# Side-chain swaps in a minibinder against a MarR family regulator

A tyrosine on one helix of the target, a MarR family transcriptional regulator, met both helices of a 66-residue starting minibinder. From there the site ran past a histidine and a glutamate to a patch of leucine, alanine and methionine. All structures and outcomes here were computed with a structural model, so they are plausible but unmeasured.

Target: MKTLKPQDILILLKLITYKDATFVIKNISSALKISQSEISESLERCKNSGLIDSTKKKVMRLALEELLVHGIKYVFPVTPGERVRGVPTAHSVSPMKELIVYNNDDIFVWPHPKGTVRGSAITPLYRTVPEVVQSDEELHQLLAIVDCIRLGKRREVELATEELKKRLAYE

Starting binder: MSELEELRREFLRQVKERKRRIEEAPNSEERARELAKFRQFLLENLEIYLRAAGKLQELEERRRRR

Modelled complex:
Amino acid sequence: MKTLKPQDILILLKLITYKDATFVIKNISSALKISQSEISESLERCKNSGLIDSTKKKVMRLALEELLVHGIKYVFPVTPGERVRGVPTAHSVSPMKELIVYNNDDIFVWPHPKGTVRGSAITPLYRTVPEVVQSDEELHQLLAIVDCIRLGKRREVELATEELKKRLAYE
Amino acid sequence: MSELEELRREFLRQVKERKRRIEEAPNSEERARELAKFRQFLLENLEIYLRAAGKLQELEERRRRR
Repeated sequence: MKTLKPQDILILLKLITYKDATFVIKNISSALKISQSEISESLERCKNSGLIDSTKKKVMRLALEELLVHGIKYVFPVTPGERVRGVPTAHSVSPMKELIVYNNDDIFVWPHPKGTVRGSAITPLYRTVPEVVQSDEELHQLLAIVDCIRLGKRREVELATEELKKRLAYE
Repeated sequence: MSELEELRREFLRQVKERKRRIEEAPNSEERARELAKFRQFLLENLEIYLRAAGKLQELEERRRRR
């Protein structure tokens, strides 16, 4: 059985931003800067894991929520790295930025040479994340919520989980 | 249906219990050991549970009438 990859989560979250709109692989590929063959392989993995339906058009939101709430922190763990320039994530981005009190030493970024924020480095779910979120605020916020779950202490995880459930509960 | 619901409940029970063991570990060595066990449990069971969750969502959507 093929094991899920971190980019599969990125792709599923992008599909969530389309809501119920129709999409094609070419549009996902262009938006995320991931090859069409990689998108196709990812959708096949997601189907085999129960995260998307057999048509590869409907994200199974309950399954995705359970993966993110109970699994991702342990399956795709992250440890903050050195301080670098990058694009903010976790509680350094809305909506978590408004929900969590933090100090200046608790800024997290995805490394990026053109980033304007300095913070502790977080490995993104896929290498293109810092670039592609700059034109997609909803995706940026979703990925930041997920990073709060991956990084967080109990309180932060609870708040991020509540926000995640709101974002996934469009049915 | 009840089989899928039981699978989900047992998985969630295991997740809760294993997280508790990690949090209550008496030292860093025991904590690391419990974390490794939990990660292994997830690697072996998570995809099975996710498929069950997806099927439960499909069944619930069919029961709702519009």

Binder helix 1 touched target E66, H70 and the tyrosine, Y74, while helix 2 supplied most of the interface. Each trial applied one or more swaps to the incumbent, the best design so far, and was compared with it.

## Trial 1: A53M

A53M, in helix 2, came out ahead in the prediction and was carried forward. Both alanine and methionine rested against target L62 and A63. With the partners unchanged, the longer, flexible side chain probably covered this nonpolar patch more fully.

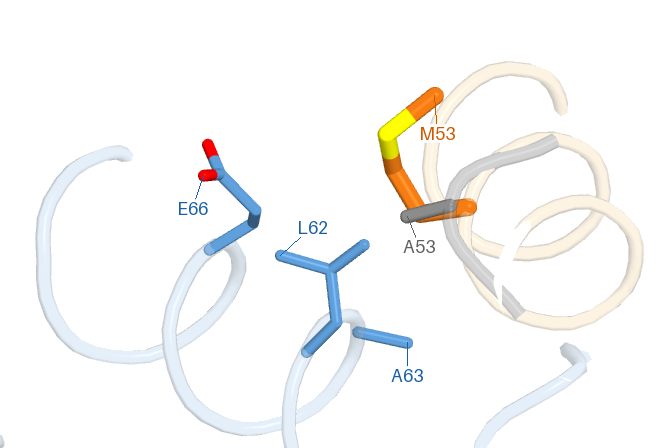
Binder swap A53M, with the old side chain gray, the new one orange, and target L62, A63 and E66 blue. Each close-up shows one of several predicted models, with close polar atoms joined by dashes; the text counts only contacts that most of the models share.

## Trial 2: E47D and Y49F

Pairing E47D with Y49F in helix 2 gave a large predicted loss. The shorter aspartate still touched target M1 but lost glutamate's hydrogen bonds to target T3 and S49. Phenylalanine stayed against target E66, without the hydroxyl that had hydrogen-bonded to it. Either conservative swap could have been responsible.

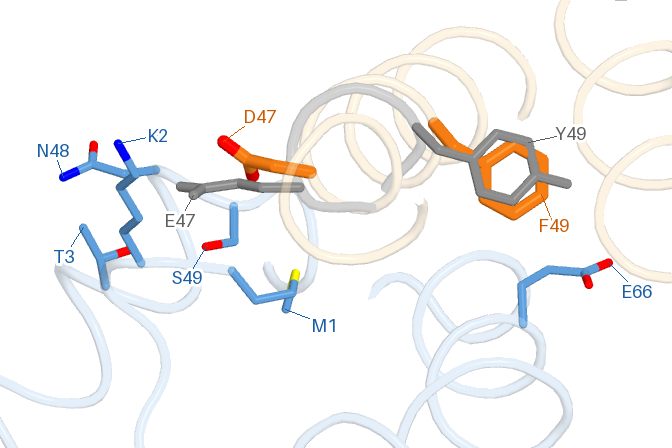
E47D and Y49F with target M1, T3, S49 and E66.

## Trial 3: V15Y, L43I and E47D

V15Y, L43I and E47D were together predicted to weaken binding greatly. In helix 1, the new tyrosine added a hydrogen bond to the backbone of target H70, while binder position 43 went from grazing target M1 to lying against target K2. However, binder D47 again lacked glutamate's hydrogen bonds, and binder K19 left target Y74. The recurring E47D was a suspect, though never tested alone.

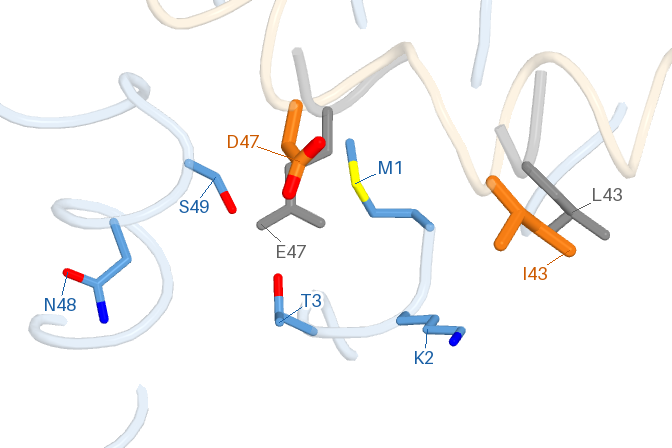
E47D and L43I near target M1, K2, T3 and S49.

## Trial 4: L46M and M53A

The variant with L46M and M53A came out behind in the prediction. Binder position 46 shifted from target M1 to target L67, and binder R39 gained contacts with target Y74 and V75. The restored alanine still met target L62 and A63, but because it undid the first trial's gain, it was the likelier cause.

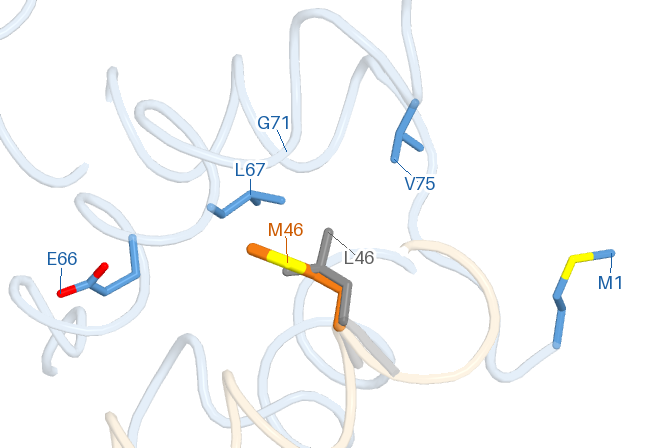
L46M among target M1, L67 and V75.

## Trial 5: R8F, M53F and E61D

R8F, M53F and E61D were predicted to be severely damaging, and the binder could not be placed reliably. In the incumbent, binder R8 and E61 formed salt bridges with target E66 and K58, respectively. Removing arginine's charge, shortening the acid or forcing a rigid ring against target L62 and A63 might each have contributed.

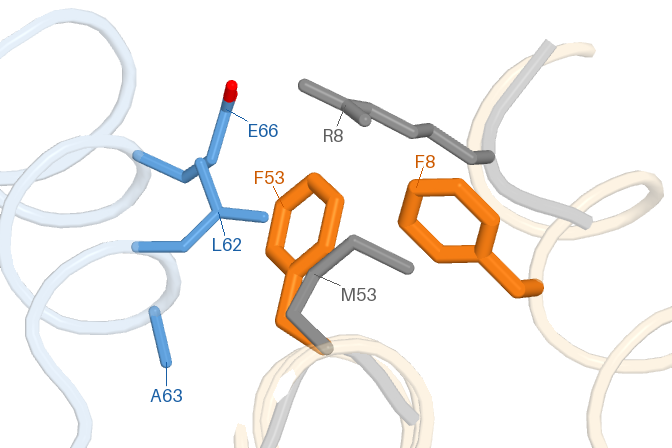
M53F and R8F with target L62, A63 and E66.

## Trial 6: L12V, R39Q and L42I

A large predicted loss followed L12V, R39Q and L42I, leaving no trustworthy arrangement to inspect. Binder L12 had lain against target H70, and binder L42 against target Y74 and V75, while the arginine only brushed the target. Valine and isoleucine branch close to the backbone, so they may have suited these helical contacts less well than leucine.

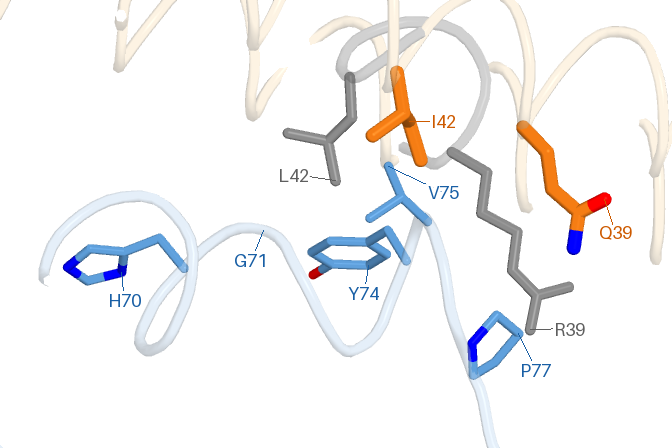
L42I and R39Q with target Y74, V75 and P77.

## Trial 7: M53L and E61Y

M53L with E61Y was predicted to be neutral, so the incumbent stayed. Leucine kept methionine's partners and also reached target E66. Tyrosine leaned on target K58 in place of the salt bridge. Elsewhere, binder L4 and R8 met target L62, but binder Q57 lost its hydrogen bonds to the target backbone, and binder E58 approached the like-charged target D53. These effects may have cancelled.

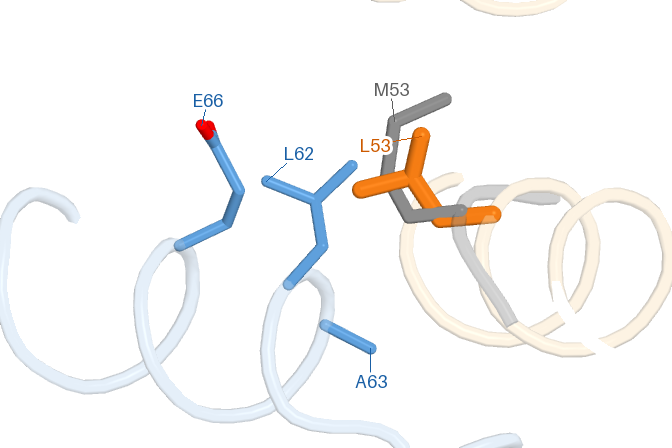
M53L beside target L62, A63 and E66.

## Trial 8: E47H and Q57D

E47H and Q57D fell far behind in the prediction. Aspartate kept glutamine's contacts and added hydrogen bonds to target Y170 and the backbone of target A63. Histidine gave up target M1 and T3 and only skimmed target S49, while binder M53 moved from target L62 to E66. Extra hydrogen bonds in one place evidently did not guarantee a better design.

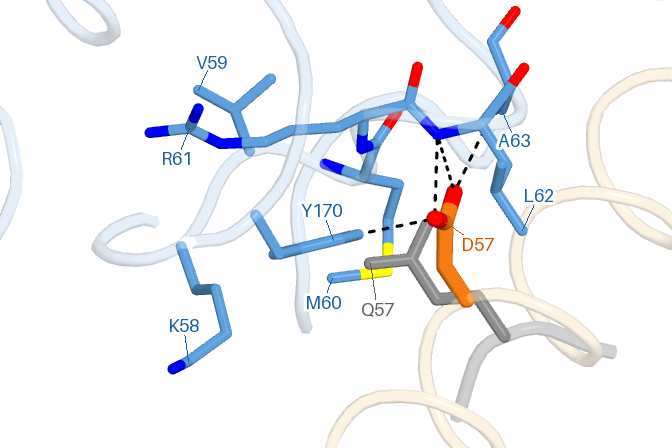
Q57D with target M60, R61, L62, A63 and Y170.

## Trial 9: F38L, E47I and R51K

F38L, E47I and R51K were predicted to strengthen binding, and all three joined the incumbent. Leucine took over phenylalanine's contact with target Y74. Lysine stayed against target S49, with a hydrogen bond to the backbone of target N48 replacing one to that of S49.

Isoleucine traded glutamate's hydrogen bonds for packing against target M1, L4 and S49. Those bonds were therefore dispensable here, perhaps because a nonpolar side chain suited the target's methionine and leucine. No swap could be credited alone.

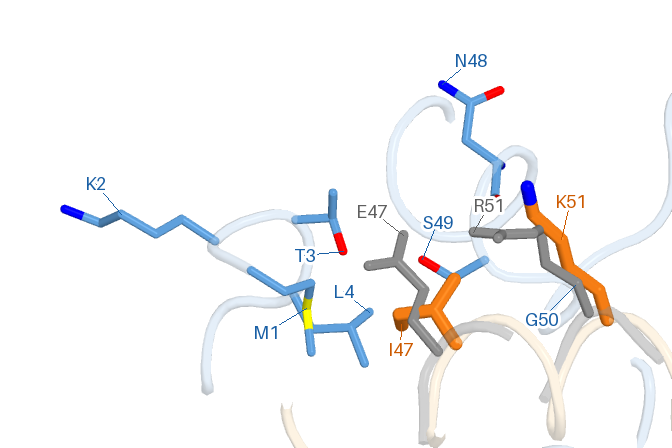
E47I and R51K near target M1, L4, N48 and S49.

## Trial 10: L12N, Y49E and E61Q

The combination of L12N, Y49E and E61Q was predicted to be highly deleterious, and the binder's position became uncertain. Asparagine replaced the leucine facing target H70, and glutamine removed the charge paired with target K58. The new glutamate may also have been repelled by target E66, to which tyrosine had hydrogen-bonded.

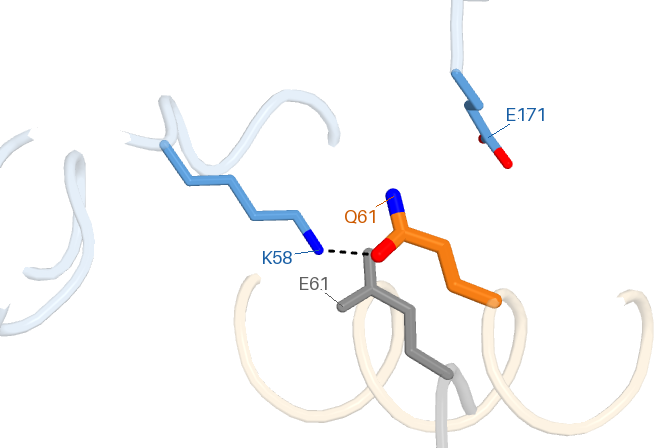
E61Q with target K58 and E171.

## Trial 11: L38P, L42A and L50F

With L38P, L42A and L50F, the design came out far behind in the prediction and had no dependable placement. Binder L38 and L42 had both touched target Y74, while binder L50 sat among target L51, A63, E66 and L67. Proline could have distorted helix 2, alanine left a gap, or phenylalanine crowded its neighbors.

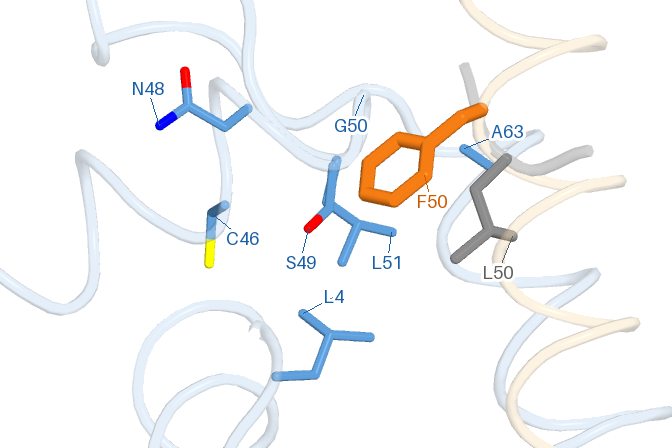
L50F, laid onto the earlier design's pose, with target L4, S49, L51 and A63.

## Trial 12: L50P

L50P alone was predicted to weaken binding sharply, and no reliable complex emerged. Proline lacks both leucine's reach toward target L51, A63 and L67 and the backbone hydrogen that a helix needs. The damage could thus have come from lost packing, a disturbed helix or both.

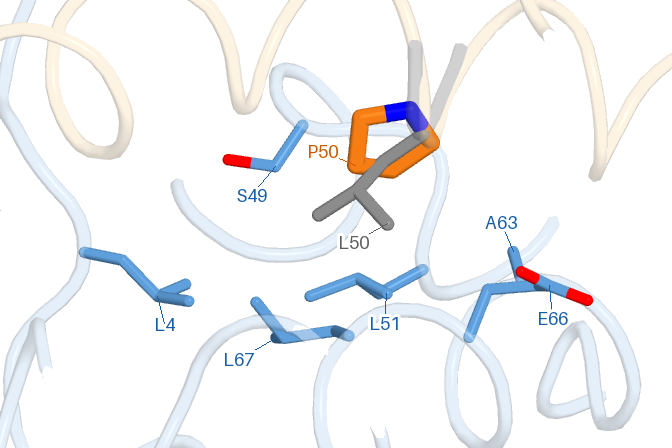
L50P with target L51, A63, E66 and L67.

## Trial 13: I47S, K51L and Q57M

I47S, K51L and Q57M produced a large predicted loss. The small serine retained target M1 but lost target L4 and S49. Leucine and methionine preserved their predecessors' packing, yet dropped the hydrogen bonds to the target backbone at N48, R61 and L62. Binder L56 also left target L62. Since trial 7 had tolerated losing glutamine's bonds, those alone seemed an insufficient explanation.

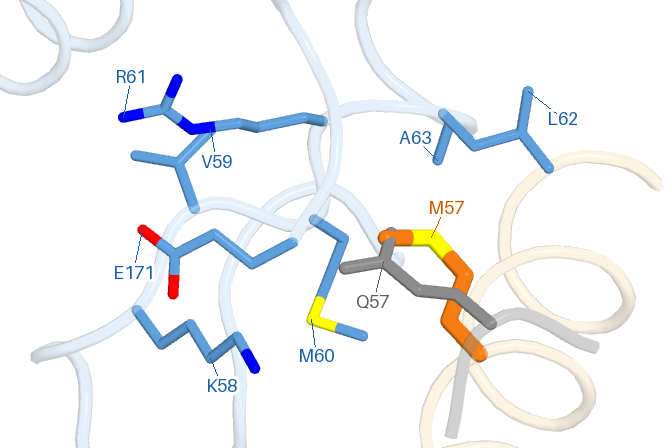
Q57M beside target M60, R61 and L62.

## Trial 14: R64Q

R64Q was predicted to be tolerated, with no clear gain, and was not kept. At this position near the end of helix 2, neither side chain held a lasting contact with the target, so there was probably little to lose.

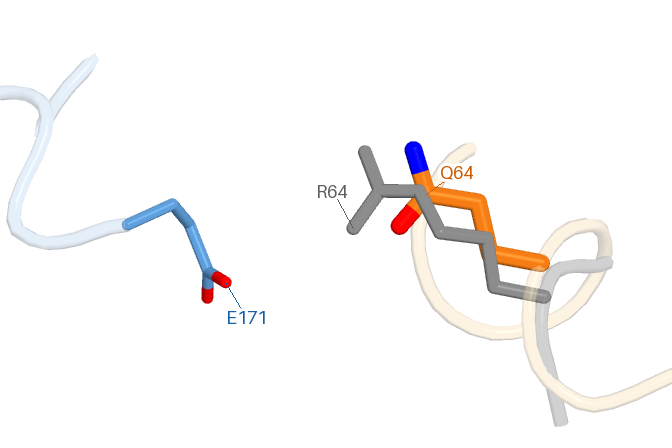
R64Q with target E171.

## Trial 15: L46M and G54A

Together, L46M and G54A were predicted to be beneficial and entered the incumbent. Leucine had only grazed target L67 and V75, whereas methionine settled against target M1 and L67. Alanine firmed up glycine's faint contact with target G50 and M60, and may also have steadied the helix. Binder R39 gained contacts with target V75, as did binder Q57 with target Y170.

L46M had also been part of the predicted loss in trial 4, which shows why a swap should not be judged from one combination.

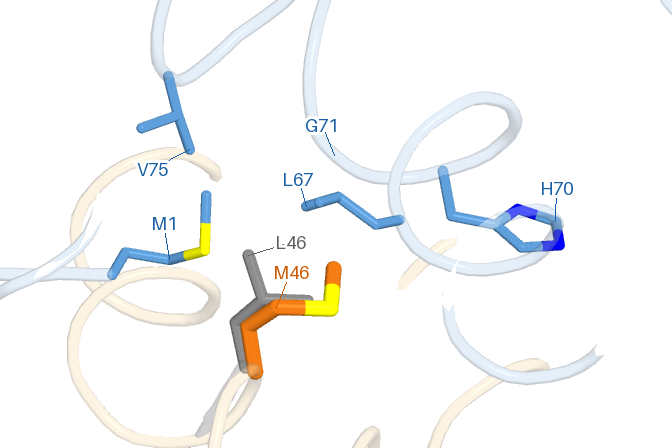
L46M with target M1, L67, H70 and V75.

## Trial 16: L35T

L35T came out about level in the prediction and was not adopted. Leucine had rested against target Y74, which the smaller, more polar threonine scarcely reached, and binder Q57 lost target Y170. The contacts did not explain why this cost so little.

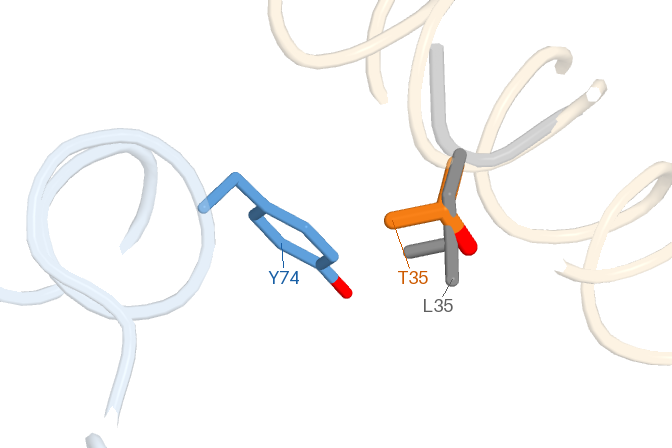
L35T beside target Y74.

## What this target wants from a binder

The best design came from trial 15. It carried F38L, L46M, E47I, R51K, A53M and G54A, and finished far ahead of the start in the prediction, with a confidently modelled interface.

Final binder: MSELEELRREFLRQVKERKRRIEEAPNSEERARELAKLRQFLLENMIIYLKAMAKLQELEERRRRR

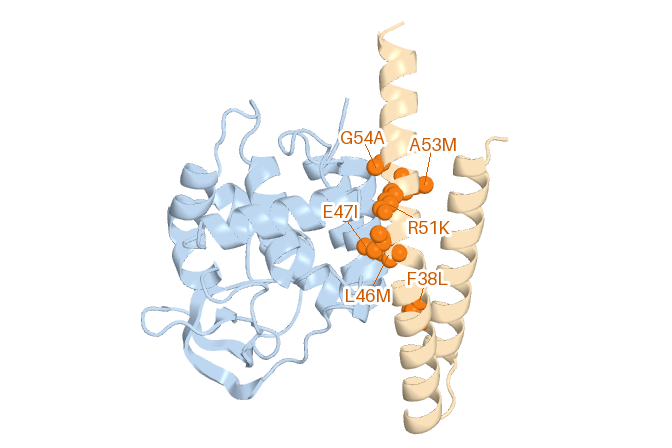
The final complex, with the target pale blue, the binder pale orange and side chains that differ from the start as orange spheres.

The predictions favored a well-filled nonpolar face on helix 2. Binder M46 and I47 covered target M1 and its neighbors, binder L50 sat among target L51, A63 and L67, and binder A54 met target G50 and M60. Binder M53, against target L62 and A63, supplied the only gain traced to a single swap. Leucines at binder positions 12, 38 and 42 lay against the rings of target H70 and Y74.

Around that face, the favored design kept polar partners: binder R8 and Y49 for target E66, and binder K51 and Q57 for the target backbone. Binder positions 35, 61 and 64 each accepted a change.

The predictions argued most directly against proline at binder position 50. With less certainty, because the swaps came in groups, they also disfavored aspartate, histidine or serine at binder position 47, shrinking or reshaping binder L12 and L42, and placing an acid opposite target E66.